# Antibody Fv variants against a Rhodobacterales DUF6455 domain-containing protein

Target sequence: MGFFSKLDKHADLMGGMADRVGLDMAEKMVDESVANGYRAAIIRCATCREAGACAQWQAEHATAEHTPAYCRNAGWFEALVTK

Starting Fv: VH: EVQLVESGGGLVQPGGSLRLSCAASGFTFKYSRMNWVRQAPGKGLEWVGEIYGVDNSVTTHYAESVKGRFTISRDDSKNSLYLQMNSLKTEDTAVYYCARWAFGPIYDGGEFTTKDPWGQGTTVTVSS VL: DIVMTQTPLSLSVTPGQPASISCKSSQSDLDDDIEILVNWVLQKPGQSPQRLIYENSNRDSGVPDRFSGSGSGTDFTLKISRVEAEDVGVYYCMQMKGDYTFGQGTKLEIK

Computed backbone of the complex, before any changes:
């Protein structure tokens, strides 16, 4: 399992979390400042210790008002929601 | 006016125990990931451990140098973070800081900030 | 675990001159490196640490624009375009993959 395979998994986890908190990442990505932050957001997920808990939480929550407390993207998502 | 204030430092003999406290104000403590960092005299910074916010379970992680001897806990009703230190060694002598660390912008109370506050530190001396 | 190596460990600079501090993460001896996010922290004499740069290149609020961070992969750099007397202290890089690890620190002094 190489570097790109790991990024794909964490891009999926990041996108899944965004969906749960009501973000349409495709729509948000048209803003250049959001697109510039996207790579950092994936790196936050790729270096996160909680990928298993994240996947489980997403399976248990179709929607949520906020991310779990461990989510390293919580602040970034909240900025996008209020933008 | 985010503040973190450590207390409970002091002189203790090797093998002894000590409990540090960190009082938090000016942010939503219960959802915040909190950390302890220490600095031995004349040395650099060393991460001690972290504790997550309370939305699922109390999750902690520790540096290998303290694992099994130190325990991080929190009391969200008192906005307080704790470090219980057992089986203390002379190499545990340090200033201990509590800190809130975030990744990217910090969301708190409907406001965003880039600050990662650190306390002023409390000194622990382990000596015969 | 990742080791963060800073160079130089000590730096003496004439006021108004630039300064550059390098921080290199160890390669995983078993896997290809994944990109990491590095913070830069300053501890002024007699003070608590304070973050200057987060996630490689972003300045914290109130940090002068003479401070800049750059780098990716395993190599990260903090630059001060014109050193001032208030910049003295010890600079640490910090990585946040898995356990959190600081570099050894770089002491900046005025010549």
């Amino acid at each position: 399992m190489g570097f790109f395979s790991k990024l794909d998994k964490h891009a999926d986890l990041m996108g899944g979390m965004a969906d749960r908190v009501g973000l349409d990442m495709a729509e948000k990505m048209v803003d250049e400042s959001v697109a510039n932050g996207y790579r950092a957001a994936i790196i936050r997920c790729a270096t996160c210790r909680e990928a298993g808990a994240c996947a489980q939480w997403q399976a248990e929550h179709a929607t949520a008002e906020h991310t779990p407390a461990y989510c390293r993207n919580a602040g970034w998502f909240e900025a996008l929601v209020t933008k | 006016e985010v503040q973190l204030v450590e207390s409970g430092g002091g002189l203790v003999q090797p093998g002894g125990s000590l409990r540090l406290s960190c009082a938090a104000s000016g942010f939503t403590f219960k959802y915040s990931r909190m950390n302890w960092v220490r600095q031995a005299p004349g040395k650099g910074l060393e991460w001690v451990g972290e504790i997550y916010g309370v939305d699922n379970s109390v999750t902690t992680h520790y540096a290998e140098s303290v694992k099994g001897r130190f325990t991080i806990s929190r009391d969200d009703s008192k906005n307080s973070l704790y470090l219980q230190m057992n089986s203390l060694k002379t190499e545990d002598t340090a200033v201990y800081y509590c800190a809130r660390w975030a990744f990217g912008p910090i969301y708190d109370g409907g406001e965003f900030t880039t600050k990662d506050p650190w306390g002023q530190g409390t000194t622990v001396t382990v000596s015969s | 675990d990742i080791v963060m190596t800073q160079t130089p460990l000590s730096l003496s600079v004439t006021p108004g001159q630039p300064a550059s501090i390098s921080c290199k993460s160890s390669q995983s001896d078993l896997d290809d490196d994944i990109e990491i996010l590095v913070n830069w922290v300053l501890q002024k004499p007699g003070q608590s640490p304070q973050r200057l740069i987060y996630e490689n290149s972003n300045r914290d609020s109130g940090v002068p624009d003479r401070f800049s961070g750059s780098g990716s992969g395993t190599d990260f750099t903090l630059k001060i375009s014109r050193v001032e007397a208030e910049d003295v202290g010890v600079y640490y890089c910090m990585q946040m993959k898995g356990d959190y690890t600081f570099g050894q620190g770089t002491k900046l002094e005025i010549k």

The prefixes H: and L: mark the antibody's heavy and light chains, each numbered sequentially, and unprefixed residues belong to the target. All structures and binding effects described here are computed, not measured.

The site on this DUF6455 protein includes a helix bearing Arg39, Ile43, Arg44 and Thr47, loop residues Arg49, Glu50, Ala69, Tyr70 and Arg72, and a helical stretch from Gly75 to Ala79. At the start, L:Glu35, L:Glu55 and L:Asp99 form salt bridges with Arg39, Arg44 and Arg49, respectively.

## 1. H:P105G/H:F112S

In CDR-H3, H:Pro105 grazes Gly75 and Trp76, while H:Phe112 rests against Glu78 and Ala79. The pair is predicted to strengthen binding and becomes the running best. Neither new residue holds a contact, but H:Ile106 settles onto Gly75, and H:Arg33 loses its hydrogen bond to the Tyr70 backbone. A more flexible loop may fit better, though neither substitution is tested alone.

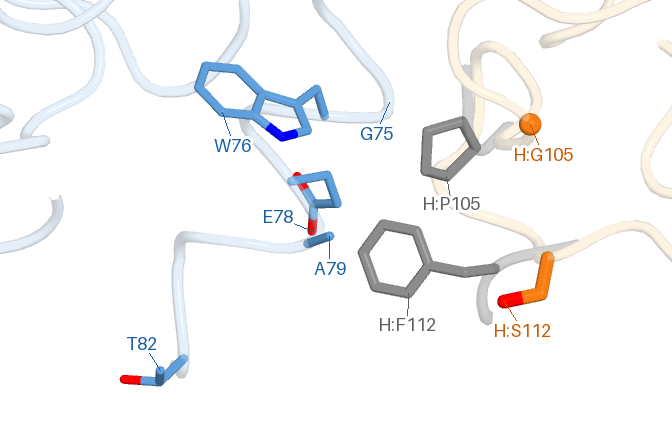
H:P105G/H:F112S near Gly75, Trp76, Glu78 and Ala79, with old side chains gray, new ones orange and target residues blue. Throughout, dashed lines are the polar contacts of just the one model drawn; the discussion ignores those that don't recur across predictions.

## 2. L:I36V/L:G98Y

L:Ile36 in CDR-L1 brushes Ile43 and Thr47, and the backbone of L:Gly98 in CDR-L3 hydrogen-bonds to Thr47 and Arg72. Predicted affinity falls. L:Val36 makes no lasting contact, while L:Tyr98 lies against Thr47 and bonds through its backbone to Arg49. The L:Asp99 salt bridge disappears, suggesting that the bulky ring rearranges the loop.

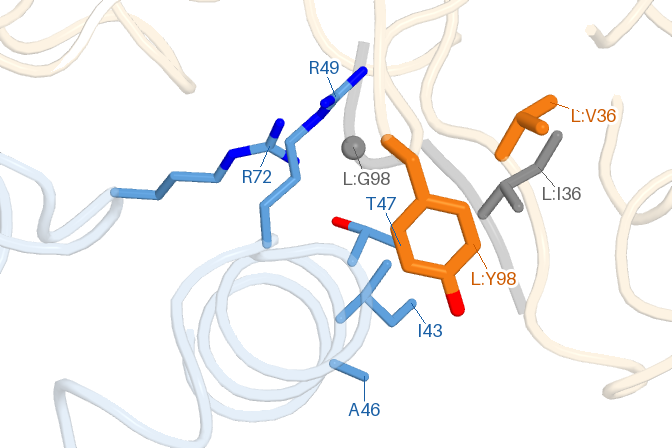
L:I36V/L:G98Y with Ile43, Thr47, Arg49 and Arg72.

## 3. H:W101F/L:M96N

H:Trp101 in CDR-H3 has no persistent target contact, and the backbone of L:Met96 in CDR-L3 hydrogen-bonds to Arg72. This design scores below the running best. L:Asn96 keeps that bond and H:Phe101 stays off the target, so their contacts do not explain the result. The larger originals may support the loops internally.

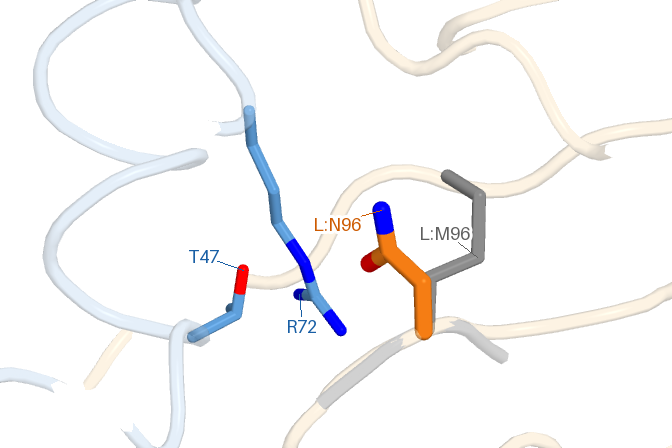
L:M96N with Thr47 and Arg72.

## 4. H:F103P/H:I106D

Within CDR-H3, H:Phe103 lies against Arg72, and H:Ile106 covers Gly75 and Trp76. Predicted affinity falls sharply. Proline still meets Arg72, but aspartate leaves the surface, and framework residue H:His61 loses its hydrogen bond to Glu50. Proline cannot offer arginine an aromatic face, which may account for much of the loss.

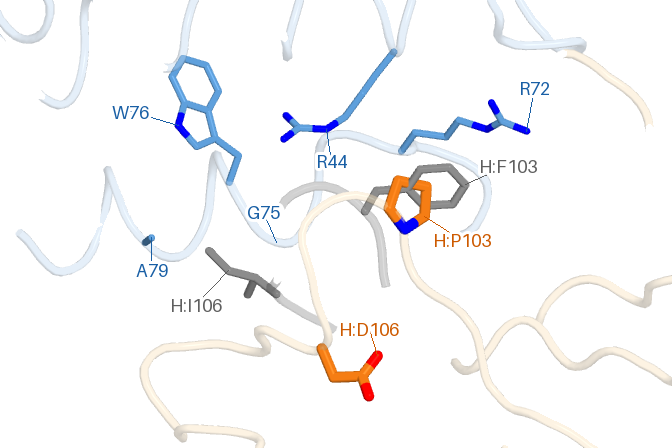
H:F103P/H:I106D with Arg44, Arg72, Gly75 and Trp76.

## 5. H:Y52H/H:I106T

H:Tyr52 in CDR-H2 sits against Glu50 and Tyr70 and hydrogen-bonds to the former, while H:Ile106 contacts Gly75 and Trp76. The substitutions are predicted to weaken binding. Histidine keeps the packing without the hydrogen bond, and threonine loses isoleucine's contacts. Either shorter side chain could be responsible.

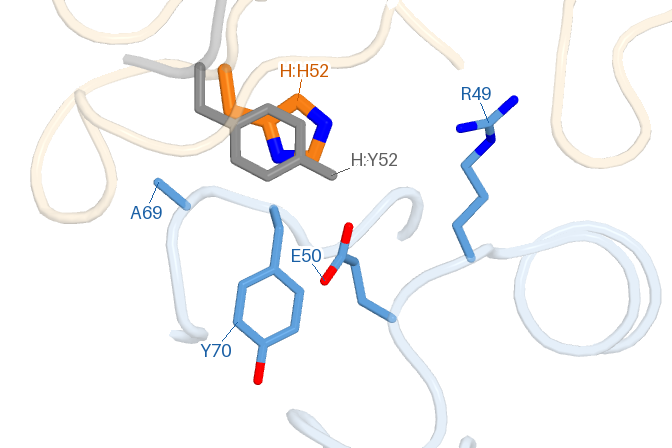
H:Y52H with Glu50 and Tyr70.

## 6. H:G104R/H:Y107W

In CDR-H3, H:Gly104 just reaches Arg44, and H:Tyr107 skims Gly75. The pair is predicted to destabilize the complex strongly. Tryptophan spreads over His66, Ala74 and Glu78, but arginine only grazes Gly75, and H:Ile106 loses its contact there. A large cation may distort the loop beside this arginine-rich surface.

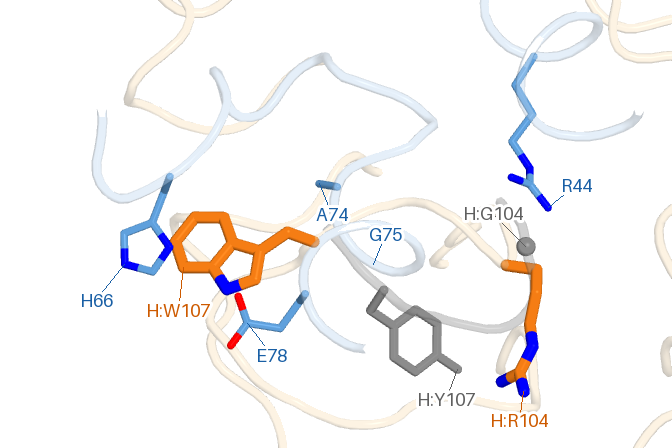
H:G104R/H:Y107W with Arg44, His66, Gly75 and Glu78, the old binder overlaid on the new pose.

## 7. H:F103P/H:I106G

H:Phe103, on Arg72, again becomes proline, while H:Ile106, on Gly75 and Trp76, now loses its side chain. The design scores far below the running best. Only glancing contacts remain, from proline to Arg72 and from glycine to Arg44, Gly75 and Trp76. The proline shared with design 4 is a likely cause.

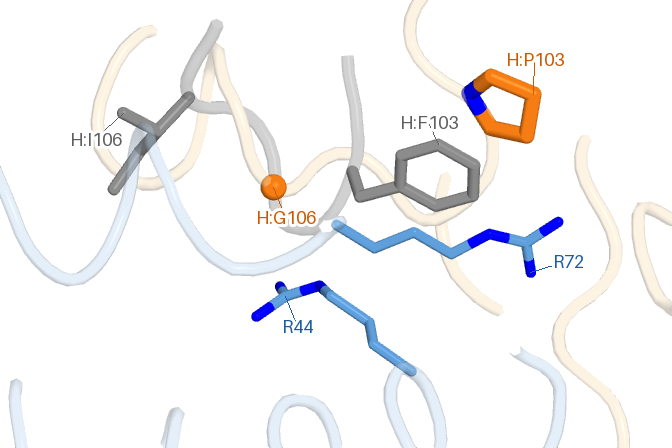
H:F103P/H:I106G with Arg44 and Arg72, the old binder overlaid on the new pose.

## 8. H:Y107P/L:Y100E

H:Tyr107 lightly touches Gly75, as L:Tyr100 in CDR-L3 does Arg72. Predicted affinity falls. Neither replacement engages the target, and H:His61 loses a hydrogen bond to Arg49. Proline may constrain CDR-H3 unfavorably, but the two effects cannot be separated.

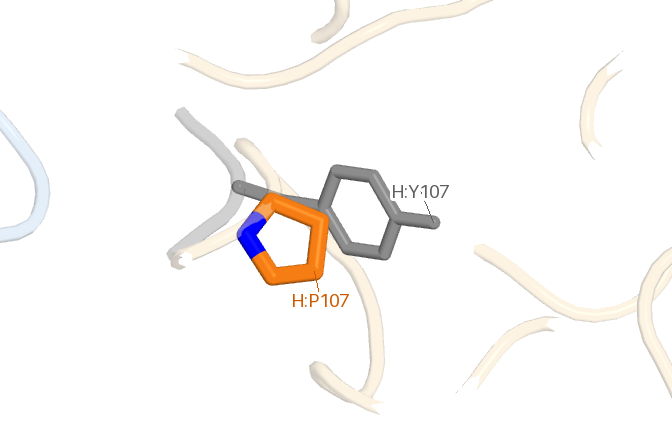
H:Y107P, with no target residue near enough to draw.

## 9. H:F103P

Here the only change is to the phenylalanine lying against Arg72. It is predicted to weaken binding greatly. No reliable bound arrangement emerges, so new contacts cannot be assigned. This substitution could by itself explain designs 4 and 7, probably through loss of the ring or restriction of the backbone.

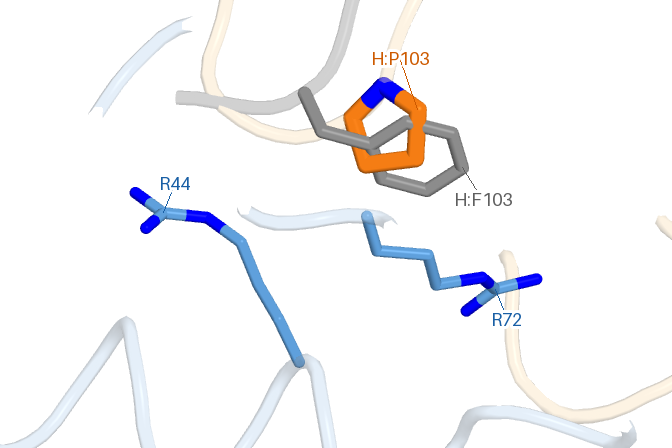
H:F103P with Arg44 and Arg72.

## 10. H:D55L/L:K97E

H:Asp55 in CDR-H2 grazes Thr67, and L:Lys97 in CDR-L3 leans on Thr47. The design scores below the running best. Leucine brushes His66 and Ala69, glutamate retains Thr47, and L:Ile34 moves from Lys6 to Leu7 and Ile43. These contacts offer no clear explanation.

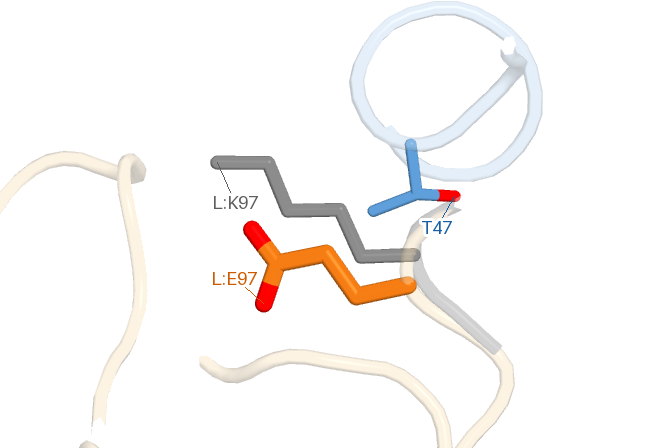
L:K97E with Thr47.

## 11. H:R33F/H:G53T

H:Arg33 in CDR-H1 holds its positive charge close to Arg72, and H:Gly53 in CDR-H2 scarcely reaches Ala69. Predicted affinity rises, making this the running best. Phenylalanine fits against Tyr70 and Arg72, and threonine against Ala69. The pose shifts, bringing H:Val54 onto Glu50 and Tyr70 and H:Tyr107 onto Glu78, while H:Ile106 leaves Gly75. Relieved repulsion and added packing plausibly outweigh the hydrogen bonds lost from H:His61 to Glu50 and from L:Gly98 to Thr47.

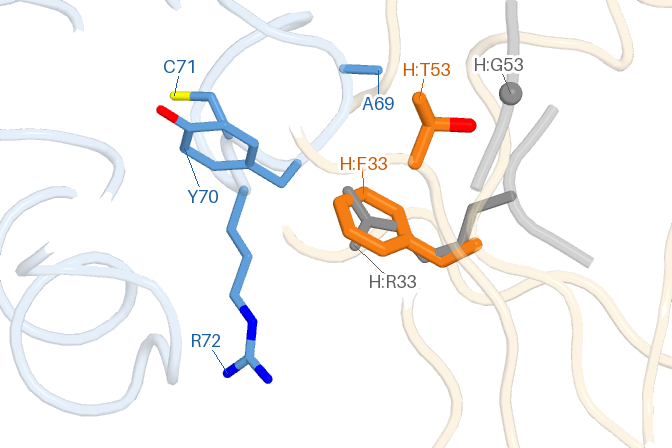
H:R33F/H:G53T with Ala69, Tyr70 and Arg72.

## 12. H:S112G/L:L37D

H:Ser112 now rests on Gly75, and L:Leu37 in CDR-L1 on Ile43. The substitutions are predicted to destabilize the complex severely. Glycine loses contact, aspartate hardly reaches Ile43, and the backbones of L:Met96 and L:Lys97 release Arg72. Placing a carboxylate against a hydrophobic side chain is probably costly, although the glycine may contribute.

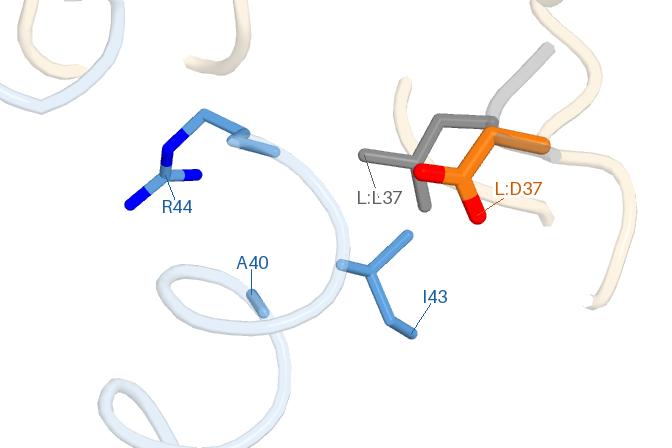
L:L37D with Ala40, Ile43 and Arg44.

## 13. H:Y31K/H:S112R

H:Tyr31 in CDR-H1 contacts Ala69, and H:Ser112 contacts Gly75. Predicted affinity is essentially unchanged, and the running best stays. Lysine only skims Ala69, while arginine reaches across Gly75, Trp76 and Ala79 but approaches Arg44. The extra packing may be offset by repulsion and the looser Ala69 contact.

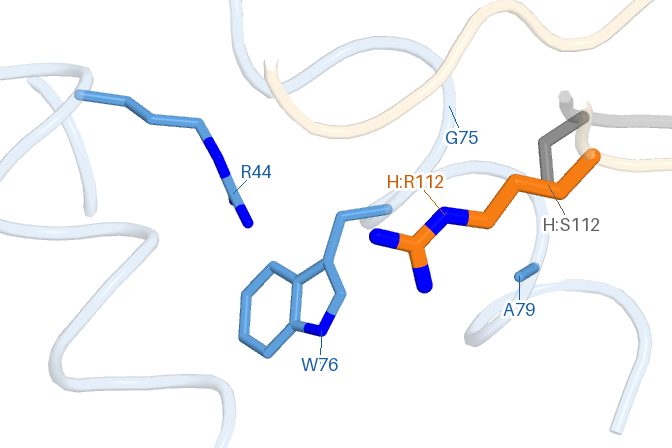
H:S112R with Arg44, Gly75, Trp76 and Ala79.

## 14. H:G105A/L:D99L

H:Gly105 shares a backbone hydrogen bond with Gly75, and L:Asp99 in CDR-L3 pairs with Arg49. The design scores about level with the running best and is not carried forward. Both interactions vanish, but L:Tyr100 hydrogen-bonds to Arg49 and H:Tyr107 trades Glu78 for Trp76 and Ala79. These neighbors may compensate.

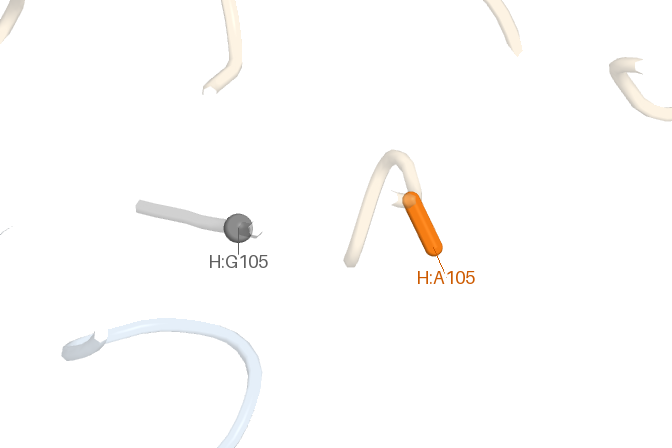
H:G105A, the old binder overlaid on the new pose, with no target residue near enough to draw.

## 15. H:D55I/L:L37S

H:Asp55 now brushes Tyr70, while L:Leu37 sits against Ile43. Predicted affinity falls steeply, and the modelled complex is too uncertain to interpret. As in design 12, a polar residue replaces the leucine, suggesting that Ile43 needs a hydrophobic partner. However, design 10 also loses ground with a hydrophobic replacement for H:Asp55, so both changes may matter.

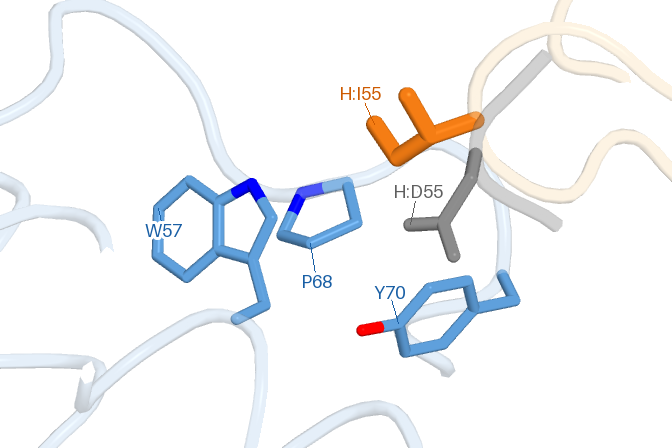
H:D55I with Trp57, Pro68 and Tyr70, the variant overlaid on the earlier design's pose.

## 16. L:Y100D

In the running best, L:Tyr100 hydrogen-bonds to Arg72. Aspartate is predicted to strengthen binding and is kept. It makes no lasting target contact itself, but backbone hydrogen bonds form from H:Gly104 to Trp76 and from L:Gly98 to Arg49, while L:Lys97 loses its bond to Arg72. A small acidic residue may let the loops settle near the target's arginines. Glutamate here accompanies a loss in design 8, but alongside H:Y107P and in an earlier background.

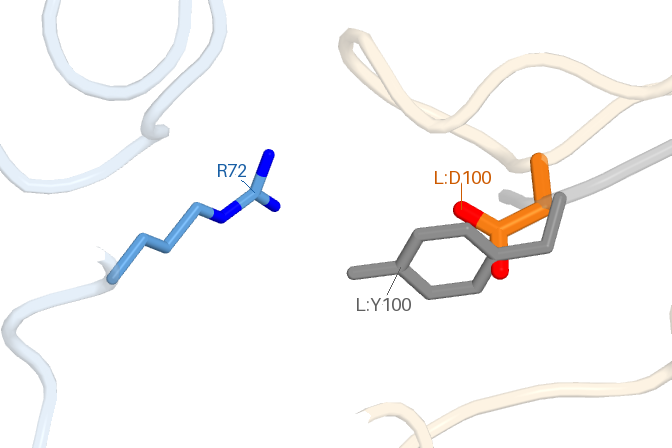
L:Y100D with Arg72.

## The best design and what the predictions favor

Design 16 is the overall best. It carries H:R33F/H:G53T/H:P105G/H:F112S/L:Y100D and scores far above the start, with a confidently predicted interface.

Final Fv: VH: EVQLVESGGGLVQPGGSLRLSCAASGFTFKYSFMNWVRQAPGKGLEWVGEIYTVDNSVTTHYAESVKGRFTISRDDSKNSLYLQMNSLKTEDTAVYYCARWAFGGIYDGGESTTKDPWGQGTTVTVSS VL: DIVMTQTPLSLSVTPGQPASISCKSSQSDLDDDIEILVNWVLQKPGQSPQRLIYENSNRDSGVPDRFSGSGSGTDFTLKISRVEAEDVGVYYCMQMKGDDTFGQGTKLEIK

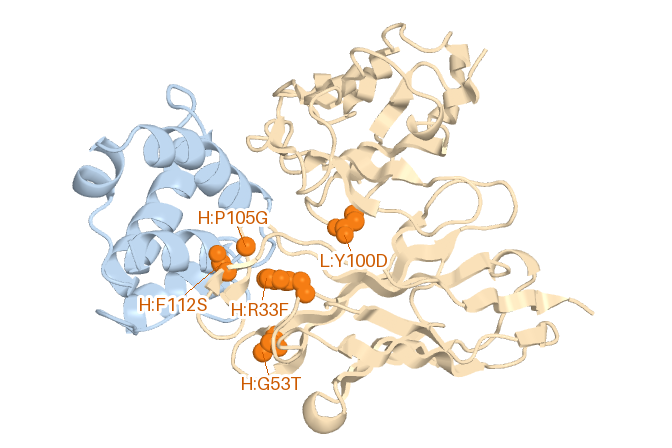
The final complex, with the target pale blue, the binder pale orange and side chains that differ from the start as orange spheres.

The predictions favor aromatic residues around Tyr70 and Arg72. H:Phe103 has the most direct support, joined by H:Phe33 and by H:Tyr52, which also hydrogen-bonds to Glu50. H:Thr53 and H:Val54 add compact packing nearby, and H:Gly104 and H:Gly105 bring the CDR-H3 backbone close enough to bond with the target's.

On the light chain, the favored arrangement places hydrophobic L:Leu37 against Ile43, keeps L:Gly98 small and puts aspartate at L:100. L:Glu35, L:Glu55, L:Asp99 and H:Glu50 pair with the target's arginines, although the L:Asp99 bridge appears replaceable.

The clearest change to avoid is proline at H:103. Paired substitutions also argue, less directly, against polar residues at L:37, bulk at L:98, and arginine at H:33 or H:104.